Substitutions in a nanobody against a Chloroflexota winged helix regulator

The target is a winged helix family transcriptional regulator from Chloroflexota, possibly just one domain of it.

Target sequence: MSSDDTSGLKISNVTIDREGRQVYCCGQPVELTWLQFNLLVYLCDNANRVCFYDELLEHAWHYDPDPGDWPIVRLAISRLRKSFQDCLNCKGVSLQIRTVRQIGYSVQISKSSQTGNM

Starting nanobody, numbered sequentially along the chain: QVQLQESGGGLVQPGGSLRLSCAASGDTSSIDFVGWYRQAPGHQRELVAVKYAGGSILYTESVKGRFTISRDNARKMVYLQMNSLKPEDTAVYYCNAITLVPDDEDYYAYQYWGQGTQVTVSS

Modelled complex:
């Protein structure tokens, strides 16, 4: 994060304003519910590792762990992915949410495509 | 491919301590996380602690500050130190190891489980 001493988290083409609870993709606002924002921030704070279902329930939903509630997490992730798929028309893919089946999810940070360098 | 064997369970009074051990054997070089789960009668198995290969540690909130997971790679051992035990900690505790395998854009998790060791906390 280049200037980074305040409230924003930027992962390649995605900017997260924590204090304003706003997300931008290529400068355009991405509308997220309160819960989707909490989920996104938690995943990004723990990028490049697997976040377990029960971990996500405890920290984003503030629920006690219960596998009966795992479908709630799956639905929220699906909707969150859709919000970023709507940003796919901008250049570069900056944020990737990967499924770890039966375990949870991981946000992975990837570089923009390097098509011009080849 | 990975075999896990727990030991160290038992009966203890509230406020007491136990140390669980888990011996790993087989092809342990590909393990991405090790951890402990527990299951009380009539409840689903729940996560207690995970230690990632990169060193990060995750605890469920109910055990934070009381339980410590550790790993000795040279001896192929995983430990769970349980302090300040409460009756609510009564369960069968399972050692768990997970290997991640890429599957297209996602991952598939191969899970390995021990047979479990009983921990009973009662006065």
């Amino acid at each position: 994060m280049s200037s980074d001493d305040t409230s924003g988290l930027k992962i390649s083409n995605v900017t997260i304003d924590r204090e304003g609870r706003q997300v931008y993709c290529c400068g355009q606002p991405v509308e997220l519910t309160w819960l989707q924002f909490n989920l996104l921030v938690y995943l990004c704070d723990n990028a490049n590792r697997v976040c377990f279902y029960d971990e996500l329930l405890e920290h984003a939903w503030h629920y006690d762990p219960d596998p009966g509630d795992w479908p709630i997490v799956r639905l929220a992730i699906s909707r969150l992915r859709k919000s970023f798929q709507d940003c796919l028309n901008c250049k570069g893919v900056s944020l990737q949410i990967r499924t770890v089946r039966q375990i949870g999810y991981s946000v992975q940070i990837s570089k923009s495509s390097q098509t011009g360098n080849m | 491919q990975v075999q896990l064997q727990e030991s160290g369970g038992g009966l203890v009074q509230p406020g007491g301590s136990l140390r669980l051990s888990c011996a790993a054997s087989g092809d342990t070089s590909s393990i991405d996380f090790v951890g402990w789960y527990r299951q009380a009668p009539g409840h689903q198995r729940e996560l207690v602690a995970v230690k990632y290969a990169g060193g990060s540690i995750l605890y469920t909130e109910s055990v934070k500050g009381r339980f410590t997971i550790s790993r000795d790679n040279a001896r192929k051992m995983v430990y769970l130190q349980m302090n300040s035990l409460k009756p609510e900690d009564t369960a069968v505790y399972y050692c768990n190891a997970i290997t991640l395998v890429p599957d297209d854009e996602d991952y598939y998790a191969y899970q390995y489980w021990g047979q479990g060791t009983q921990v009973t906390v009662s006065s």

All structures and binding outcomes here are computed predictions, not assay measurements.

If you make p.Tyr52Gln + p.Asp103Glu in this binder, predicted binding to the target goes down. Originally, Tyr52 in CDR2 lies against the target's Arg49 and Phe52 and hydrogen-bonds to its Arg49 and Val50 backbone, while Asp103 in CDR3 forms a salt bridge with target Arg101. Glutamine gives up the aromatic ring, and glutamate holds the charge farther out. Either could matter, but the variant cannot be placed reliably. The starting nanobody remains the best design so far.

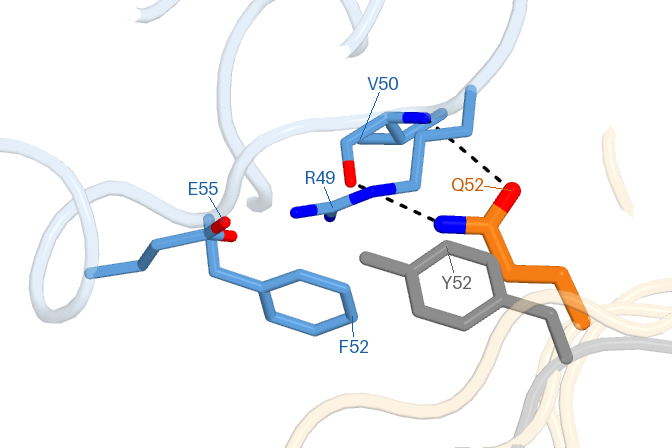
The p.Tyr52Gln site beside target Arg49, Val50, Phe52 and Glu55, with the old side chain gray, the new one orange and target residues blue. Here and below, any dashes link polar atoms that lie close in one sampled model; some don't hold up in repeat predictions, and the text doesn't count them.

The starting binder is next altered by p.Glu105Arg + p.Asp106Thr. Its modelled grip is thereby loosened, and the pair is dropped. In CDR3, Glu105 hydrogen-bonds through its backbone to target Arg98, and Asp106 rests against target Thr99 and hydrogen-bonds to its backbone. The variant's position is uncertain, but removing negative charge and adding an arginine plausibly suits this arginine-bearing surface poorly.

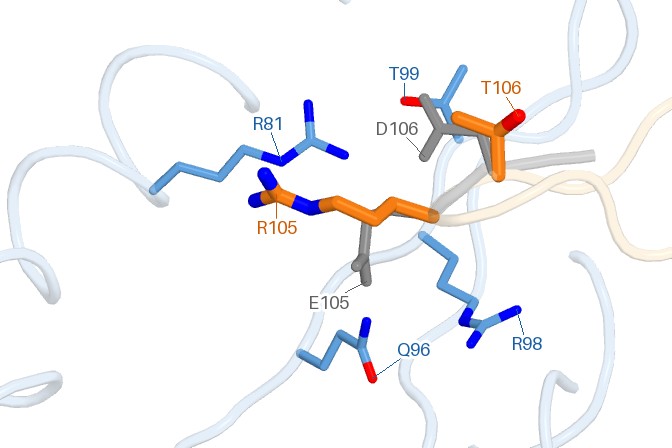
A close-up of p.Glu105Arg and p.Asp106Thr with target Arg81, Gln96, Arg98 and Thr99.

The thing to know about p.Pro102Asp is that it weakens the predicted interaction here. Pro102 in CDR3 has no steady contact with the target, and the variant has no dependable binding geometry, so contacts don't explain the result. Proline restricts the backbone, which may help this version of the loop hold its shape. Pro102 stays in place.

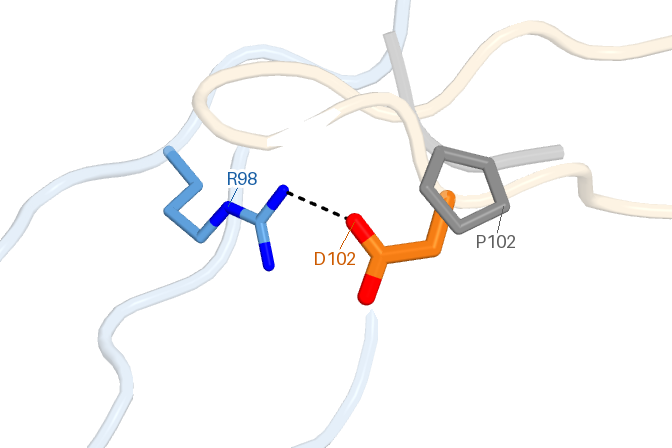
The p.Pro102Asp site with target Arg98.

If you make p.Phe33Ser + p.Leu100Tyr + p.Asp106Glu, expected binding falls sharply. Phe33 in CDR1 lies against the target's Val50 and Phe52, Leu100 in CDR3 grazes its Val50 and Val100, and Asp106 holds its Thr99. The set removes a hydrophobic ring, adds bulk and lengthens an acid all at once. With no trustworthy model of the complex, none can be singled out, and all are discarded.

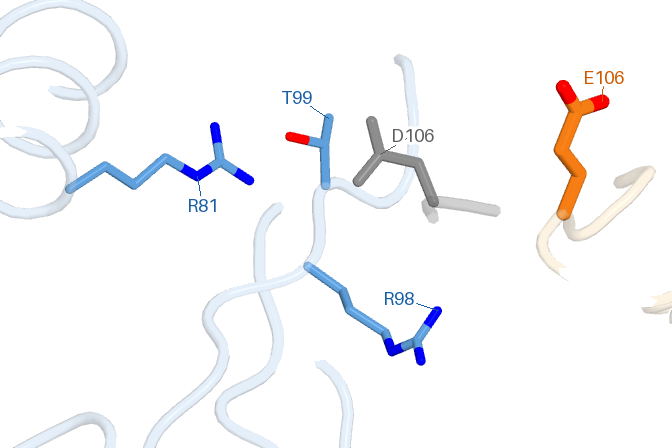
The p.Asp106Glu site with target Arg81, Arg98 and Thr99, the variant laid onto the earlier design's pose.

Altering the binder by p.Tyr108Glu tightens its predicted grip. Tyr108 in CDR3 only leans against target Arg101, whereas Glu108 forms a salt bridge with it. Giving that positive side chain a negative partner is the likely benefit. An unfavorable close approach between framework Glu61 and target Glu58 also disappears. This becomes the best design so far.

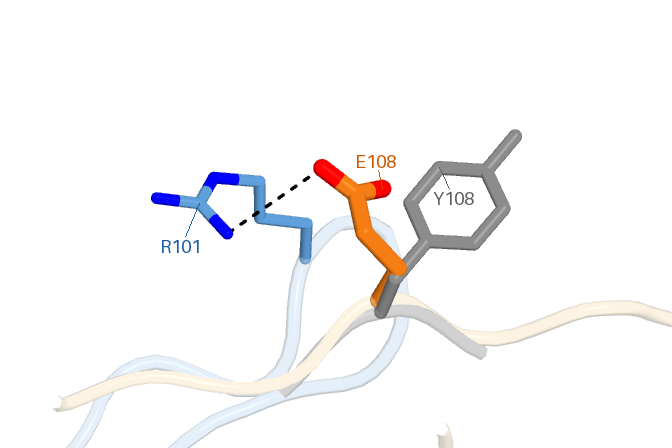
A close-up of p.Tyr108Glu with target Arg101.

What p.Asp32Ser does to this new design is weaken the computed interaction. Neither aspartate nor serine at this CDR1 position touches the target steadily. Elsewhere, the binder's Glu61 loses its hydrogen bond to target His59, but the contacts offer no direct explanation. Asp32 is retained.

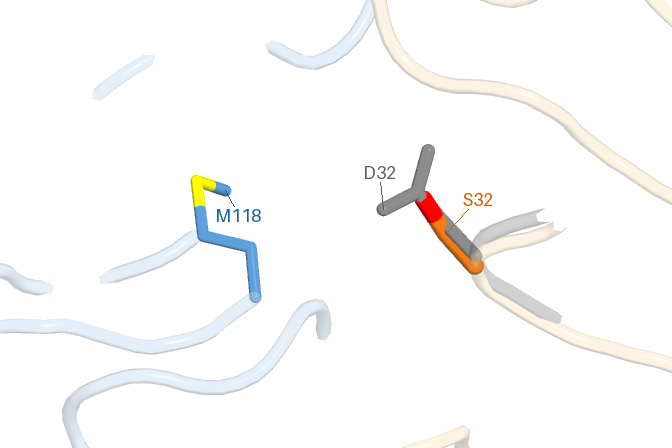
The p.Asp32Ser site with target Met118.

If you make p.Leu58His + p.Asp106Glu + p.Tyr107Trp, predicted binding goes down. In CDR2, Leu58 touches the target's Phe52 and Glu55, while histidine reaches only Glu55. Glu106 keeps the salt bridge that Asp106 now makes with target Arg101, but loses the hydrogen bond to the target's Thr99 backbone. Trp107 preserves the backbone pairing with target Thr99 and Arg101 and the contact with Val100, but lies against Arg98 where tyrosine hydrogen-bonded to it.

Elsewhere, the binder's Asp104 gains a backbone hydrogen bond to target Arg98, while its Asp103 and Glu61 lose their links to target Arg101 and His59. The losses seem to outweigh the gain, and the set is not kept.

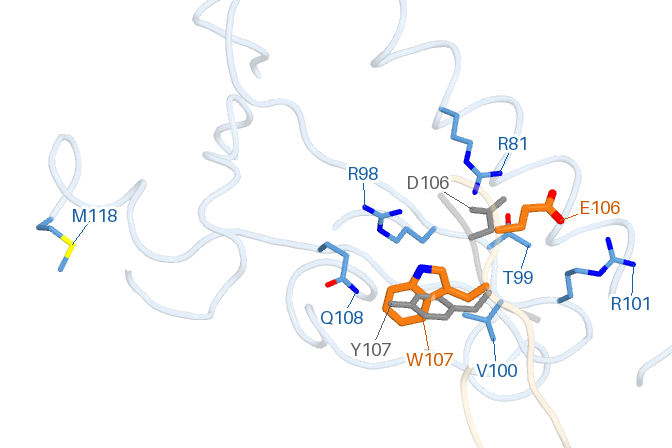
A close-up of p.Tyr107Trp and p.Asp106Glu with target residues including Arg98, Thr99, Val100 and Arg101.

The binder is altered by p.Asp32Leu + p.Asp106Glu. Its expected grip is thereby loosened a great deal. Asp32 has no steady target contact, whereas Asp106 engages target Thr99 and Arg101. The longer acid may fit badly, but changing Asp32 alone has already proved costly, and the variant's placement is too uncertain to divide the blame. Both aspartates stay.

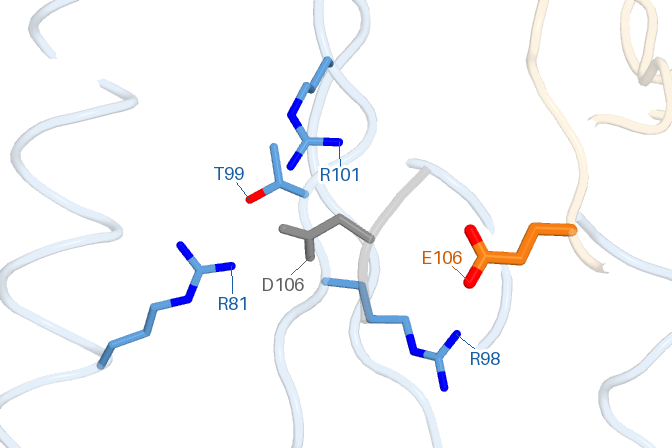
The p.Asp106Glu site with target Arg81, Arg98, Thr99 and Arg101, the variant laid onto the earlier design's pose.

The thing to know about p.Gly54Arg + p.Leu58Val is that the pair greatly weakens the predicted interaction. Position 54 in CDR2 has no steady target contact as either residue. Val58 still meets target Glu55 but no longer its Phe52, and the binder's Tyr52 also loses touch with that ring. Poorer coverage of the ring may contribute, as may losing glycine's backbone freedom. Neither substitution is carried forward.

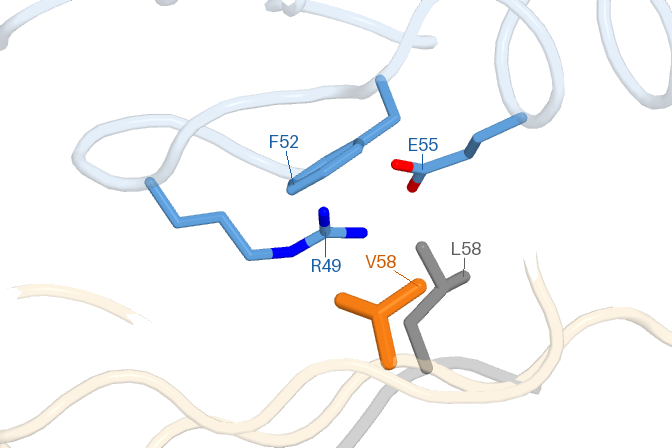
A close-up of p.Leu58Val with target Arg49, Phe52 and Glu55.

If you make p.Tyr52Trp + p.Leu58Ile, modelled binding drops steeply. Trp52 covers the target's Arg49, Val50 and Phe52 as tyrosine does, but the hydrogen bonds to Arg49 and the Val50 backbone are gone. Ile58 keeps target Glu55 and loses target Phe52. A larger ring seems a poor substitute for one bearing a well-placed hydroxyl, though the two substitutions can't be separated. The pair is set aside.

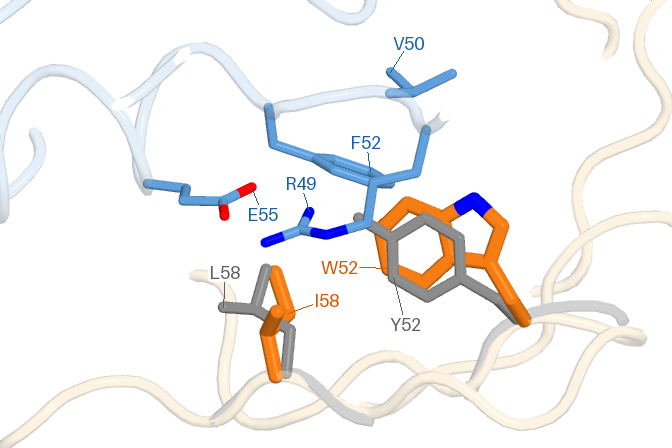
The p.Tyr52Trp and p.Leu58Ile sites with target Arg49, Val50, Phe52 and Glu55, the old binder laid onto the new pose.

Altering the binder by p.Leu58Thr + p.Ile98Phe loosens its predicted grip severely. Leu58 and CDR3's Ile98 both lie against target Phe52, with Ile98 also reaching target Ile103. Threonine is smaller and more polar than leucine, and phenylalanine could crowd the patch. That is conjecture, since the variant finds no convincing position, and it is not kept.

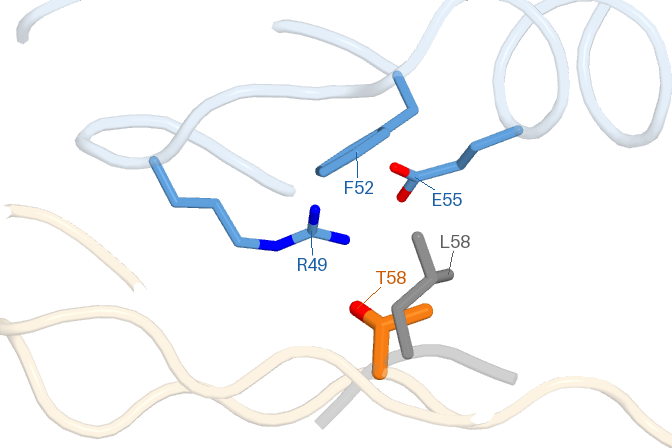
A close-up of p.Leu58Thr with target Arg49, Phe52 and Glu55.

What p.Ala53Lys + p.Asp106Lys + p.Ala109Pro does is greatly weaken the expected interaction. Ala53 in CDR2 has no steady target contact, Asp106 holds target Thr99 and pairs with Arg101, and Ala109 in CDR3 sits against target Ile103. No reliable complex emerges, but Lys106 would put like charges together, and proline could distort the loop. The best design so far is unchanged.

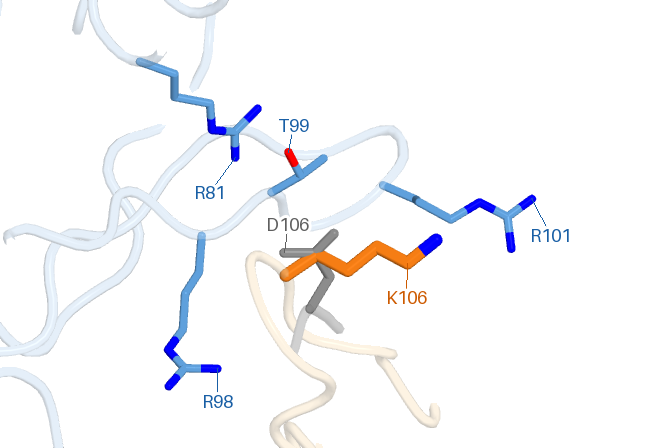
The p.Asp106Lys site with target Arg81, Arg98, Thr99 and Arg101.

If you make p.Phe33Ala + p.Asp104Gly, predicted binding goes up. Phe33, by now touching only target Val50, becomes an alanine with no steady contact. In CDR3, Asp104 has no steady partner, while Gly104 brushes target Arg98, and the binder's Tyr107 now lies against that arginine too. Glycine may let the loop settle closer, or removing the bulky ring may ease the fit. Both substitutions go into the new best design so far.

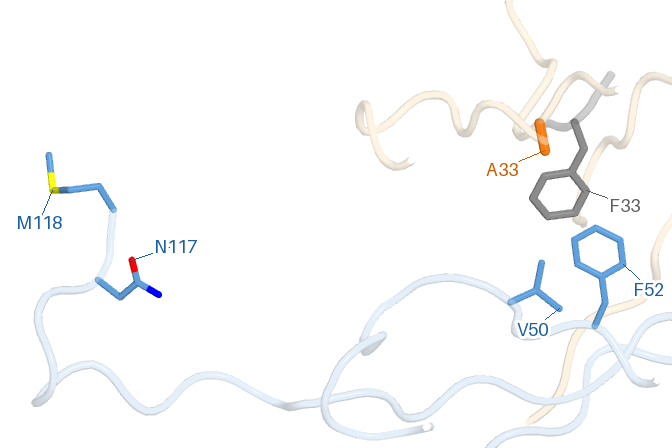
A close-up of p.Phe33Ala with target Val50, Phe52, Asn117 and Met118.

This updated binder is altered by p.Tyr52Trp + p.Leu58Ile. Its computed grip is thereby loosened sharply, as before. This time Ile58 touches the target's Arg49, Phe52 and Glu55, while Trp52 keeps only the target's Val50 and Phe52. Tyrosine's hydrogen bonds vanish in both trials of this pair, making them a likelier cause than lost contact at binder position 58. Tyr52 and Leu58 stay.

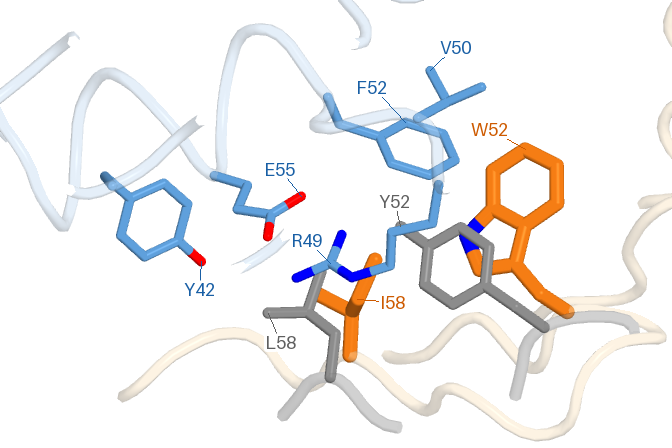
The p.Tyr52Trp and p.Leu58Ile sites with target Tyr42, Arg49, Val50, Phe52 and Glu55.

The thing to know about p.Tyr107Phe is that it leaves the predicted interaction about the same. Both rings lie against target Arg98 and Val100, and both residues pair backbone to backbone with target Thr99 and Arg101. The hydroxyl therefore appears dispensable in this design. With no clear gain, the substitution is not adopted.

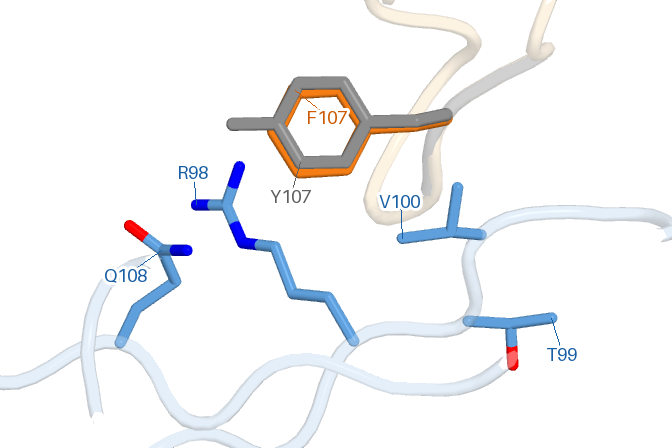
A close-up of p.Tyr107Phe with target Arg98, Thr99, Val100 and Gln108.

If you make p.Ala33Ile + p.Pro102Asp + p.Tyr107Phe, expected binding rises. Ile33 reaches target Phe52, which alanine does not, and Asp102 forms a salt bridge with target Arg98, where proline has no steady contact. Phe107 keeps tyrosine's contacts, while the binder's Asp106 loses its hydrogen bond to the target's Thr99 backbone.

Since Phe107 alone is neutral, the new hydrophobic contact and charge pair are the likelier contributors. Asp102 is unfavorable in the starting nanobody, so its value may depend on the surrounding substitutions. All three enter the best design so far.

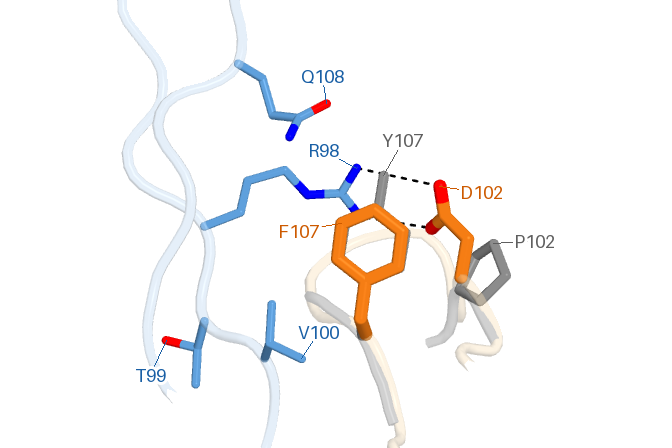
The p.Tyr107Phe and p.Pro102Asp sites with target Arg98, Thr99, Val100 and Gln108.

Altering the binder by p.Leu100Gly + p.Asp106Glu + p.Phe107Gln loosens its modelled grip drastically. Beforehand, Leu100 skims target Val100, Asp106 rests on target Thr99, and Phe107 covers target Arg98 and Val100 while pairing with the neighboring backbone. The variant cannot be positioned with confidence. Losing the ring and making the loop more flexible could both unsettle that pairing, and the set is discarded.

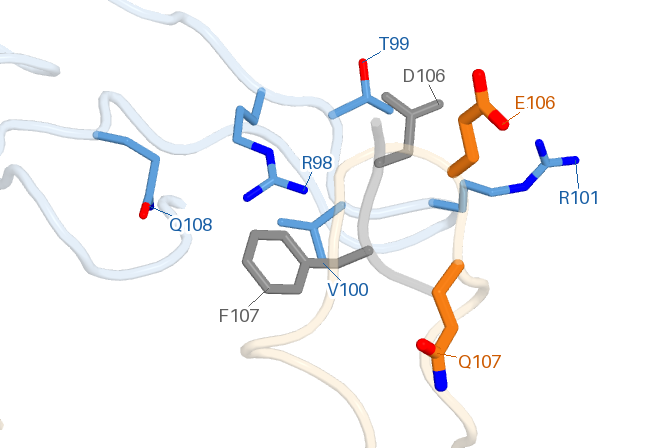
The p.Phe107Gln and p.Asp106Glu sites with target Arg98, Thr99, Val100, Arg101 and Gln108, the variant laid onto the earlier design's pose.

The best design overall carries p.Phe33Ile + p.Pro102Asp + p.Asp104Gly + p.Tyr107Phe + p.Tyr108Glu. It is predicted to bind far better than the starting nanobody, with a confidently modelled interface.

Final sequence: QVQLQESGGGLVQPGGSLRLSCAASGDTSSIDIVGWYRQAPGHQRELVAVKYAGGSILYTESVKGRFTISRDNARKMVYLQMNSLKPEDTAVYYCNAITLVDDGEDFEAYQYWGQGTQVTVSS

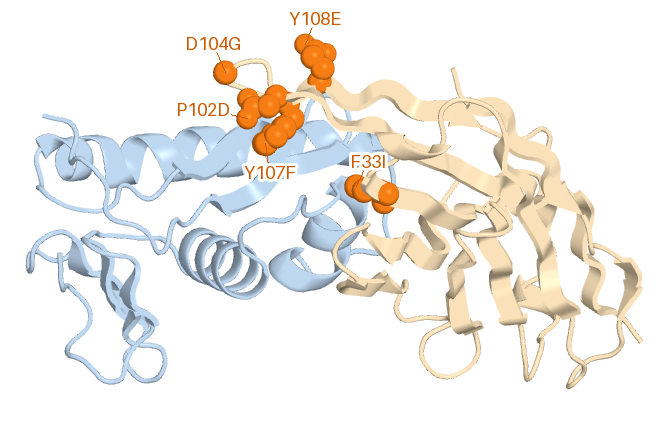
The whole final complex, with the target pale blue, the binder pale orange and side chains that differ from the start as orange spheres.

Around the target's Phe52, the predictions favor hydrophobic side chains, supplied by the binder's Ile33, Leu47, Val50 and Ile98. Binder position 52 is best left as tyrosine, which both covers that patch and hydrogen-bonds to target Arg49 and the Val50 backbone. Nearby, binder Leu58 meets target Glu55, and framework Thr60 and Glu61 hydrogen-bond to target Glu58.

Along the target's stretch from Arg98 to Arg101, they favor backbone pairing through binder position 107, with tyrosine or phenylalanine there, and acids placed to reach the arginines. Binder Glu108 opposite target Arg101 is the best-supported gain, while Asp102 opposite target Arg98 appears to depend on context. Binder Ala109 and Gln111 add contact with target Ile103.

The predictions argue against adding positive charge to this part of CDR3, and against replacing the binder's Tyr52, Leu58 or Asp106, although those are only ever changed in combination. Lack of contact is no guarantee that a position is free to change, as the binder's Asp32 shows.